# Substitutions in a nanobody designed against ribosome-binding factor A

The starting design was a 114-residue nanobody (VHH) modelled against ribosome-binding factor A from Aquificaceae. It lay across a patch of the target's strands and reached a nearby helix. All structures were predicted, and the binding outcomes were computed from their interfaces rather than measured.

Target sequence: MSRKRERLSEQIREIIAGFVVENAPPDVGVVSITRVDLTKDGSMARVYFTVLPEENAKRVKEFLEENKKALISRIRKLRIKTIPHLEFEEDKELKIMEKLWGEDGKV

Starting nanobody sequence: QVQLVESGGGLVQAGGSLRLSCAASGSDFSLYIIGWYRQAPGKQRELVAAIQNERSKYYADSVKGRFTLSRDNAKNTVYLQMNSLKPEDTAVYYCNVLLSRLYWGQGTQVTVSS

Here is the predicted structure of the unmutated complex.
Amino acid sequence: MSRKRERLSEQIREIIAGFVVENAPPDVGVVSITRVDLTKDGSMARVYFTVLPEENAKRVKEFLEENKKALISRIRKLRIKTIPHLEFEEDKELKIMEKLWGEDGKV
Amino acid sequence: QVQLVESGGGLVQAGGSLRLSCAASGSDFSLYIIGWYRQAPGKQRELVAAIQNERSKYYADSVKGRFTLSRDNAKNTVYLQMNSLKPEDTAVYYCNVLLSRLYWGQGTQVTVSS
Repeated sequence: MSRKRERLSEQIREIIAGFVVENAPPDVGVVSITRVDLTKDGSMARVYFTVLPEENAKRVKEFLEENKKALISRIRKLRIKTIPHLEFEEDKELKIMEKLWGEDGKV
Repeated sequence: QVQLVESGGGLVQAGGSLRLSCAASGSDFSLYIIGWYRQAPGKQRELVAAIQNERSKYYADSVKGRFTLSRDNAKNTVYLQMNSLKPEDTAVYYCNVLLSRLYWGQGTQVTVSS
């Protein structure tokens, strides 16, 4: 991933994470936006999330889908040429407790 | 960049209470999700509780009803109130930003004697 694409992906992640902090209803749980994978042409952004408790993943996906227009509106403020289509997916590749901040301090 | 410091551990008898503090420096502390973790000797580190804000908290089943998180954004501090402590709660307790790249601090030792 190029440096420019990496920076944009992180900017999008921060926007979505901030939206979740401000707007998520309390009954969805504690939500983290873990990463954003942006396609090479910038047309699609896969937004990965985790949630505690894990059984609330469906509720979180519904919340993000219901607010897709608001998220896109915030992303437009980055003044980017192509506004990506957003897809939301549970981050199943990340074993939250074992991988994030495990015994050896891996990040 | 945020830095987190744990404090408030100690030795307490079973049934007792302790209040742990997680103090942070840096801007935008209110945007961070703070997790408390613990690690007993020979066991894996486990998430005990997490707080996004006063309306969005998580507690592991083993501590639900006994531990309470609160957050004071003016002081950049998260508190873990631990009541009805059991010997099984004995561990080093750490705070960290949930799902963050931050390294673990030294933690604060909690020892519950029967």

Numbering is sequential along each chain, not by an antibody scheme. Binder Ile33 (CDR1) rested on target Val30. Binder Leu47 (framework), Tyr58 (CDR2) and Leu98 (CDR3) gathered around target Leu52, with Tyr58 also reaching target Pro53. Binder Ser100 and Trp104 hydrogen-bonded to target Trp101. Every substitution was made in the parent, meaning the best design up to that trial.

## Trial 1

Gln52 to Trp, in CDR2, was predicted to destabilize the complex. The glutamine had only grazed target Val21, Val30 and Val31, and the variant could not be placed reliably. An indole may be too bulky here.

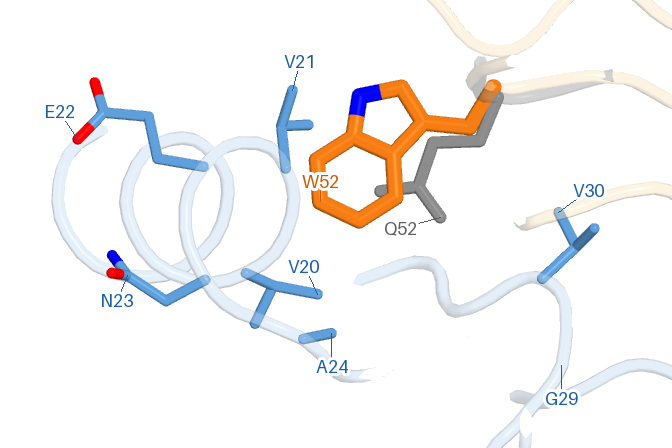
Gln52 to Trp, laid onto the parent's pose near target Val21 and Val30, with the old side chain gray, the new one orange and target residues blue. Here and below, any dashes link polar atoms that lie close in one sampled model; a bond that most other predictions lack is treated as absent in the text.

## Trial 2

Leu99 to Met, in CDR3, left computed binding essentially unchanged. The pose shifted, but both hydrophobic side chains merely brushed target Ser32 and Thr34, suggesting that neither contributed much.

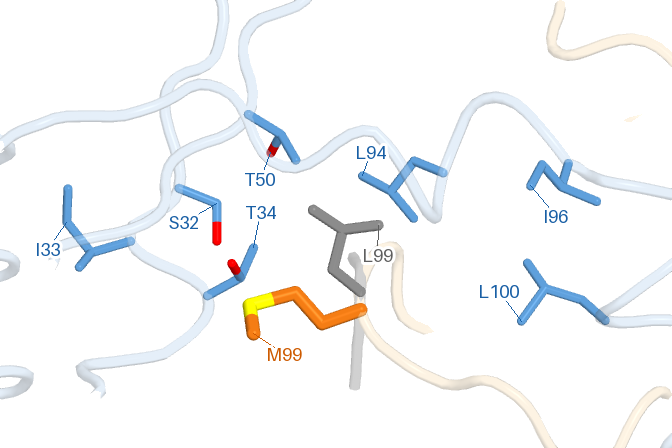
Leu99 to Met, with target Ser32, Thr34 and Leu94.

## Trial 3

Tyr58 to Leu was expected to reduce affinity. The tyrosine had lain against target Leu52 and Pro53, and no dependable pose emerged without it. A flat ring probably covers this nonpolar patch better than a short, branched chain.

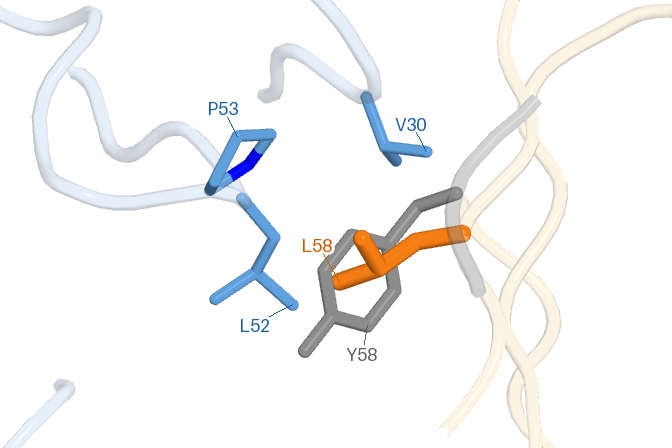
Tyr58 to Leu, with target Val30, Leu52 and Pro53.

## Trial 4

Ser30 to Thr (CDR1) with Tyr58 to Met was computed to be unfavorable, and the binding mode became uncertain. Ser30 had no consistent target contact, so losing the ring at 58 was the likelier cause, although this trial did not isolate it.

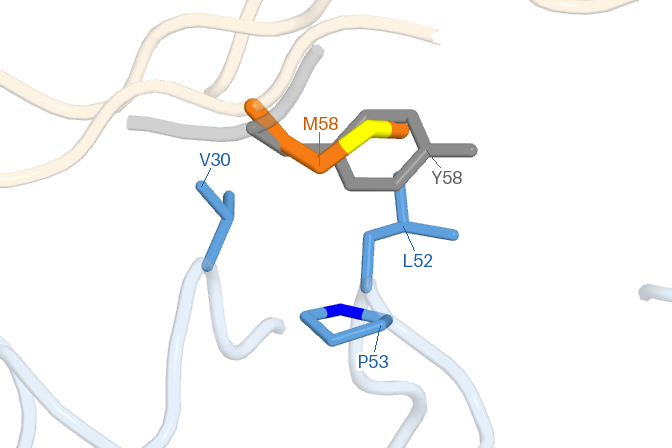
Tyr58 to Met, with target Val30, Leu52 and Pro53.

## Trial 5

Ser100 to Asp was computed to be neutral. The serine's backbone hydrogen bond to target Trp101 gave way, in a shifted pose, to a glancing contact with target Leu94. That bond appeared dispensable.

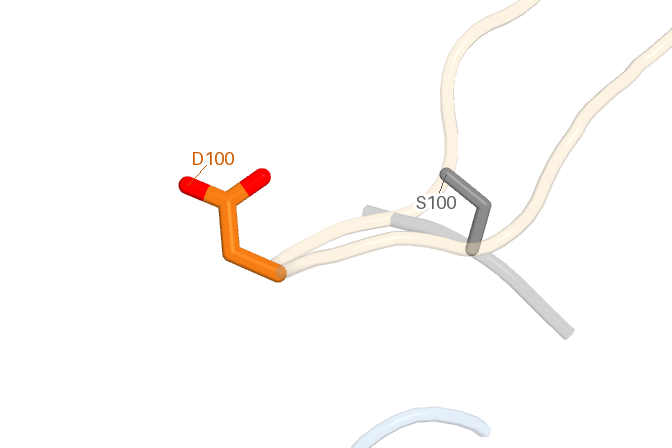
Ser100 to Asp, with the old binder laid onto the new pose and no target residue close enough to draw.

## Trial 6

Ile33 to Val was predicted to stabilize the complex. The pose shifted so that valine kept the contact with target Val30 and added target Ser32, while binder Gln52 gained a hydrogen bond to the backbone of target Val31. Removing one carbon may have let the binder settle closer to the strand. This variant became the parent.

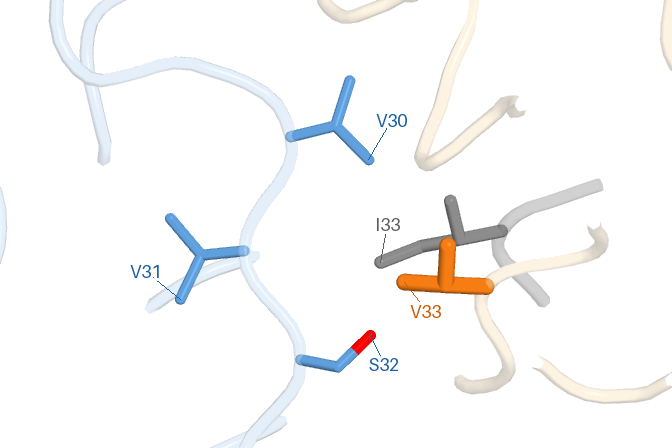
Ile33 to Val, with target Val30, Val31 and Ser32.

## Trial 7

With Val33 to Ile and Gln52 to Arg, computed binding went down sharply, and no reliable pose was found. The pair reversed the previous substitution and replaced a glutamine that lay against target Val21 and bonded to the Val31 backbone. A long, charged side chain may fit poorly among these valines.

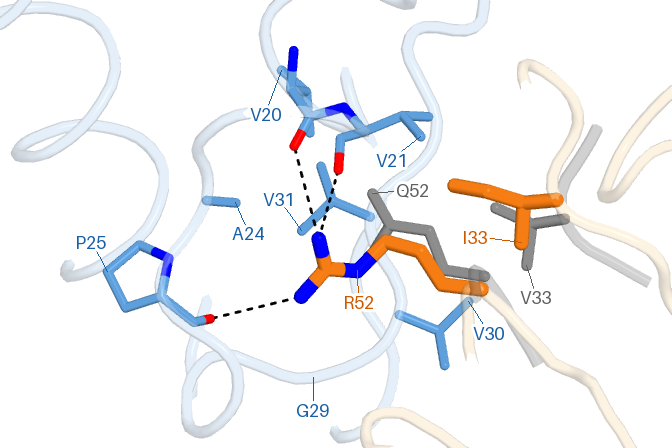
Gln52 to Arg and Val33 to Ile, with target Val21, Val30 and Val31.

## Trial 8

Arg55 to Glu (CDR2) with Arg101 to His (CDR3) had little effect on predicted affinity. Binder position 55 skimmed target Pro26 with either charge, and position 101 exchanged target Leu94 for Met97. Neither arginine seemed essential.

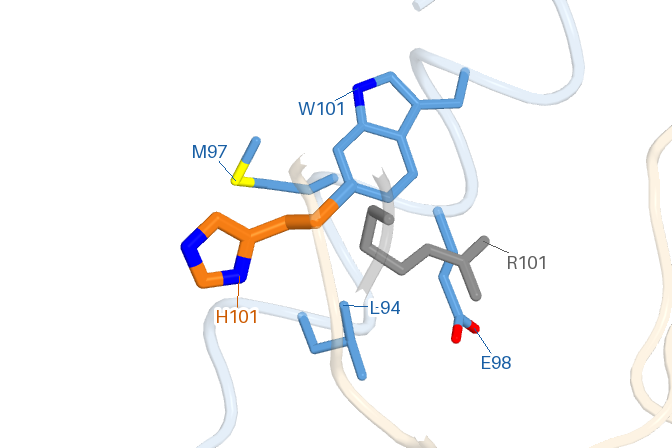
Arg101 to His, with target Leu94, Met97, Glu98 and Trp101.

## Trial 9

Asn53 to Gly (CDR2) with Tyr58 to Arg was computed to be strongly unfavorable and left the pose unresolved. Asn53 had scarcely met target Val21, whereas Tyr58 had rested on target Leu52. Loss of the ring and a more flexible loop could both have contributed.

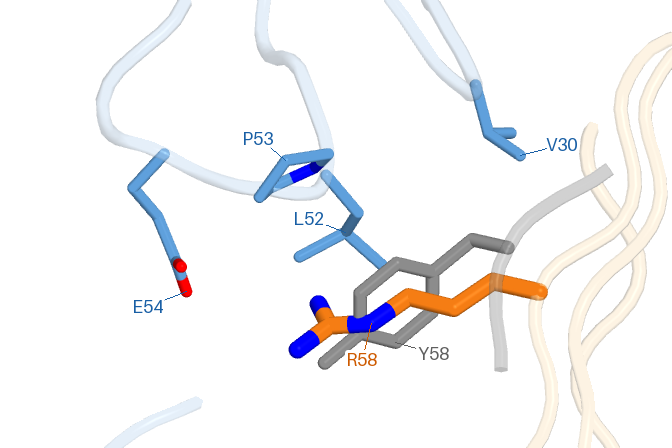
Tyr58 to Arg, with target Val30, Leu52, Pro53 and Glu54.

## Trial 10

Leu98 to Arg was expected to enhance affinity greatly. The leucine had contacted target Leu52, whereas the arginine formed a salt bridge with target Glu98, probably because it combined reach with a complementary charge. Binder Tyr37 and Tyr94 gained packing against target Glu98 and Trp101, respectively, and binder Ser100 made a backbone-to-backbone hydrogen bond with target Thr34. Although binder Gln52 lost its bond to target Val31, the variant became the parent.

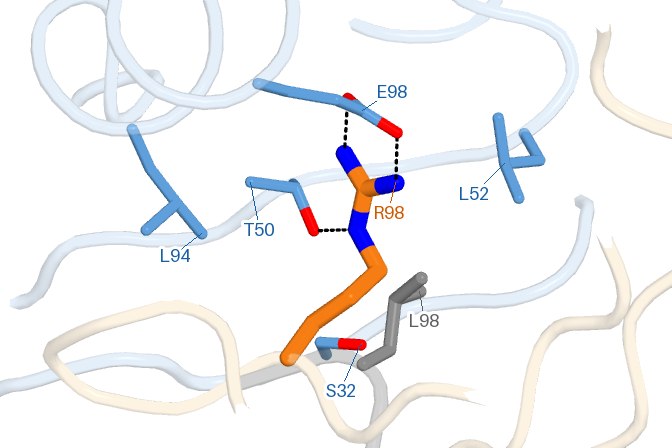
Leu98 to Arg, with target Thr50, Leu52, Leu94 and Glu98.

## Trial 11

Asp28 to Pro (CDR1) with Ser56 to Ala (CDR2) left computed binding about level. Proline removed a negative charge near target Glu10 and Glu14 and rested against the latter, while alanine gave up a hydrogen bond to the backbone of target Gly29. The two effects may have cancelled.

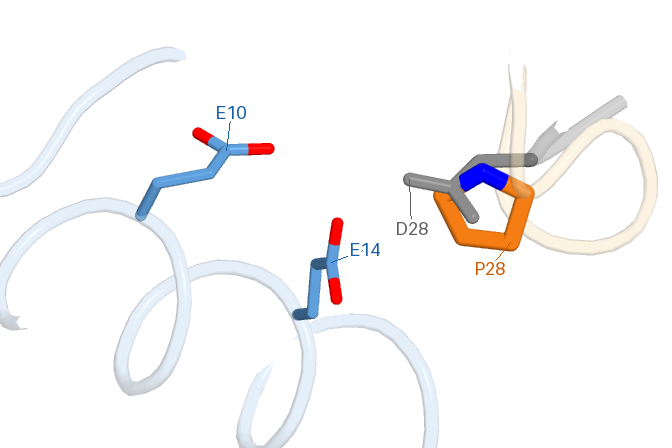
Asp28 to Pro, with target Glu10 and Glu14.

## Trial 12

Asp28 to Tyr with Asn53 to Ile was predicted to destabilize the complex markedly. Tyrosine lay against target Glu14, and isoleucine, like asparagine, hardly reached target Val21. Binder Gln52 regained its bond to target Val31 but stopped packing against Val21, and binder Arg45 and Arg55 lost hydrogen bonds to the target backbone. These losses may have outweighed any relief of charge repulsion.

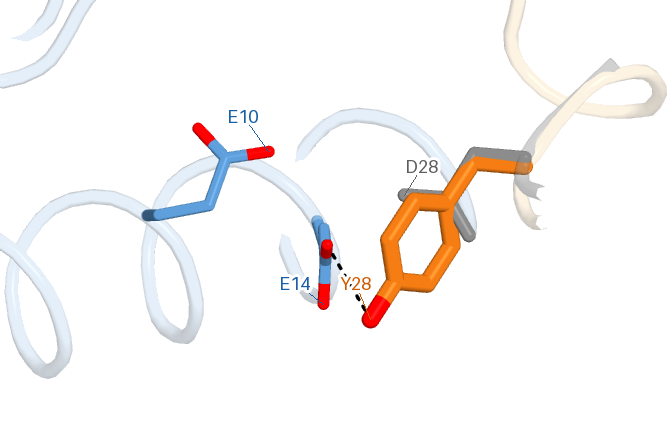
Asp28 to Tyr, with target Glu10 and Glu14.

## Trial 13

Ser100 to His made no appreciable difference to predicted affinity. The backbone-to-backbone bond with target Thr34 persisted, although binder Arg45 lost its hydrogen bond to the backbone of target Glu98.

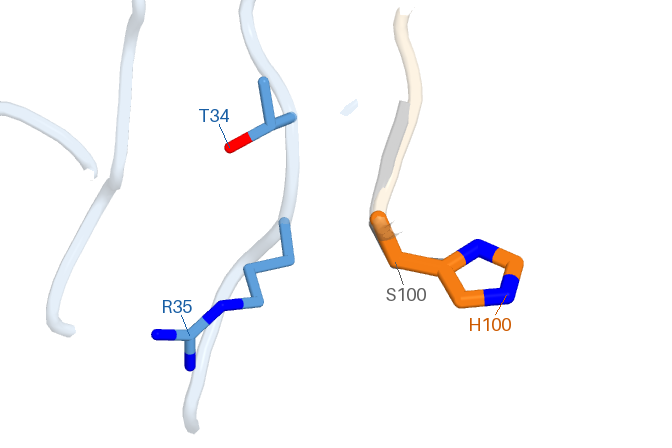
Ser100 to His, with target Thr34 and Arg35.

## Trial 14

Ser100 to Gly was computed to be neutral. Binder Tyr94 lost its packing against target Trp101, but the bond to target Thr34 again survived. Because it uses only main-chain atoms, the side chain at 100 probably mattered little.

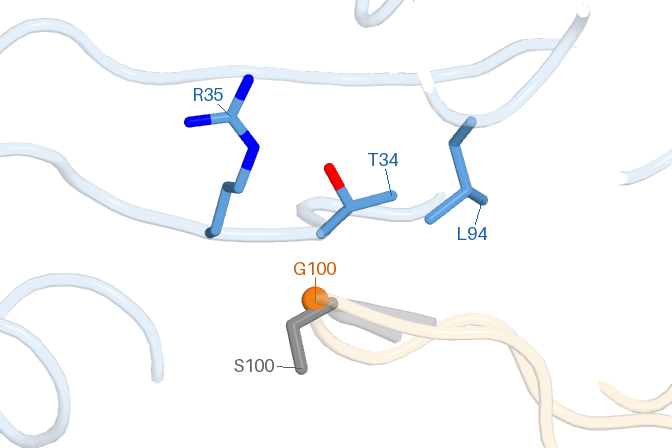
Ser100 to Gly, with target Thr34, Arg35 and Leu94.

## Trial 15

With Ser56 to Asn and Leu102 to Pro (CDR3), computed binding went up. The longer asparagine bonded to the backbones of target Pro25 and Gly29, where serine had reached only Gly29. Packing at binder position 102 moved from target Leu94 and Glu98 to Met97 and Glu98, and proline may have stiffened the loop.

Binder Asn96 gained a hydrogen bond to target Glu98 as binder Tyr37 lost its contacts there. Binder Tyr94 reached target Val107, and binder Gln52 bonded to target Val31 again. Both substitutions passed into the new parent, their separate contributions unknown.

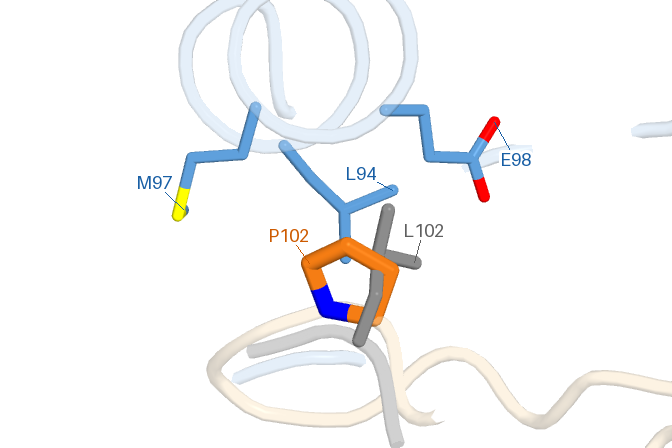
Leu102 to Pro, with target Leu94, Met97 and Glu98.

## Trial 16

Asp28 to Asn with Leu99 to Asn was expected to reduce affinity substantially. Asn28 replaced charge repulsion with a hydrogen bond to target Glu14, and position 99 remained peripheral. However, binder Asn96 and Arg98 lost hydrogen bonds to target Glu98 and Thr50, respectively, and binder Tyr94 left target Val107. CDR3 may have been unsettled, though neither substitution was tested alone.

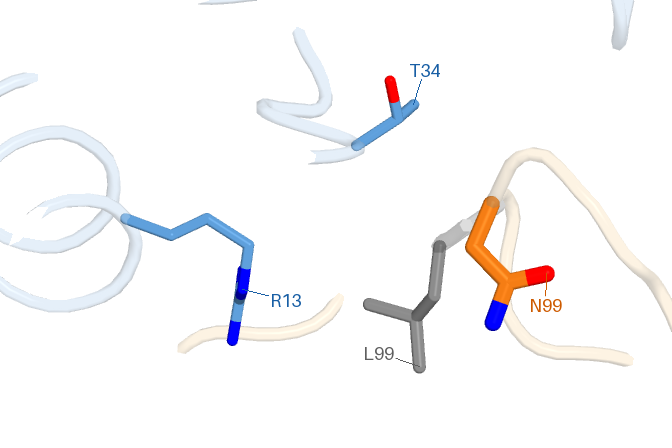
Leu99 to Asn, with target Arg13 and Thr34.

## Trial 17

Gln52 to Phe with Pro102 to Arg was computed to be highly unfavorable. Arg102 formed a salt bridge with target Glu98 but lacked proline's contact with target Met97. In the shifted pose, Phe52 only grazed target Val30, and the bonds from binder positions 52 and 53 to the backbones of target Val31 and Val21 disappeared. The new ion pair apparently could not compensate.

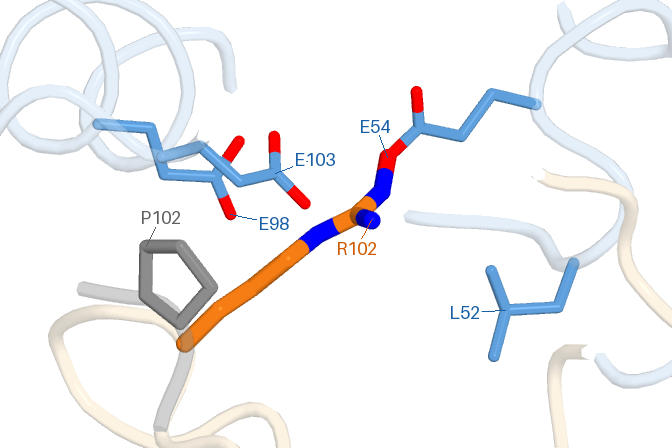
Pro102 to Arg, with the old binder laid onto the new pose near target Leu52, Glu54, Glu98 and Glu103.

## Trial 18

Gln52 to Leu lowered computed binding. Leucine packed against target Val21 and Val30, but its side chain could not hydrogen-bond to the Val31 backbone. Binder Asn56 and Arg98 gained contacts, while binder Tyr94 lost target Val107. The site seemed to prefer a polar tip to extra hydrophobic contact.

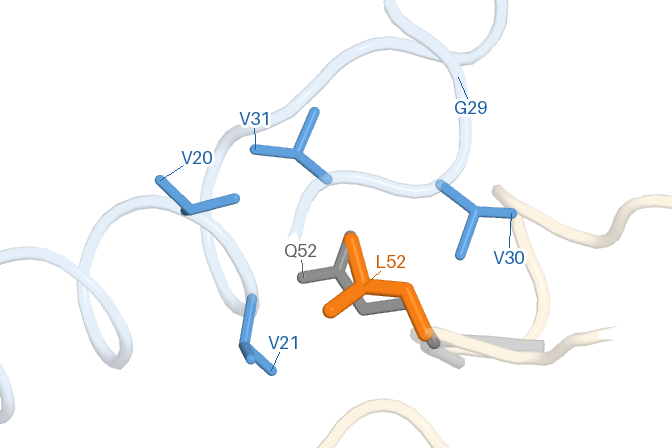
Gln52 to Leu, with target Val21, Val30 and Val31.

## Trial 19

Arg98 to Asp was predicted to destabilize the complex severely. Arginine had hydrogen-bonded to target Thr50, packed against Thr50, Leu94 and Glu98, and paired with the Glu98 carboxylate. In a shifted pose, aspartate only brushed target Arg13 and Ser32. It was probably too short and of the opposite charge to the one this site favored.

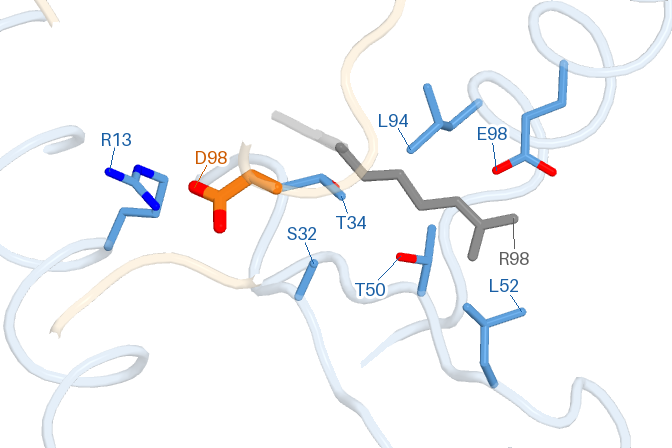
Arg98 to Asp, with target Arg13, Ser32, Thr50, Leu94 and Glu98.

## The final design and the target's preferences

The best design came from trial 15 and carried Ile33 to Val, Ser56 to Asn, Leu98 to Arg and Leu102 to Pro. Its interface was modelled with confidence, and its predicted binding was far stronger than that of the starting design.

Final nanobody sequence: QVQLVESGGGLVQAGGSLRLSCAASGSDFSLYVIGWYRQAPGKQRELVAAIQNERNKYYADSVKGRFTLSRDNAKNTVYLQMNSLKPEDTAVYYCNVRLSRPYWGQGTQVTVSS

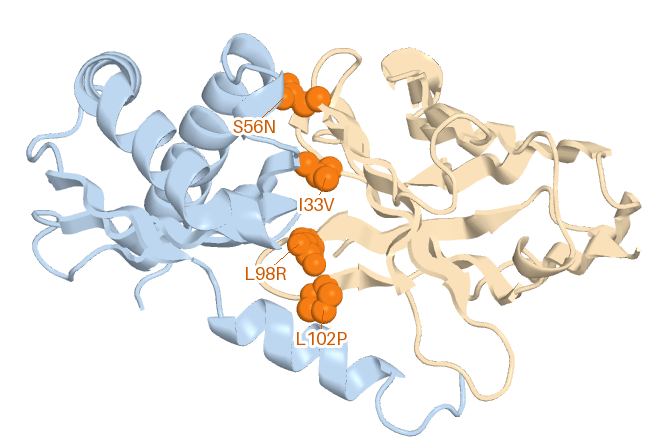
The whole final complex, with the target pale blue, the binder pale orange and side chains that differ from the start as orange spheres.

Above all, the predictions favored a long, positively charged side chain at binder position 98, reaching target Glu98 and Thr50. Around it, binder Arg45, Tyr94, Asn96, Pro102 and Trp104 engaged the target helix bearing Met97, Glu98 and Trp101. Along the strands, they favored a compact valine at 33 against target Val30 and an aromatic ring at 58 by target Leu52 and Pro53. Amides at binder positions 52 and 56 suited the exposed target backbone, although Asn56 and Pro102 were tested only together.

Binder position 100 tolerated varied side chains, and 99 accepted methionine. The predictions argued against an acid at 98, a bulky or purely hydrophobic residue at 52, and loss of the ring at 58. Removing the negative charge at 28 gave no predicted gain in any pairing tried, despite the neighbouring target glutamates.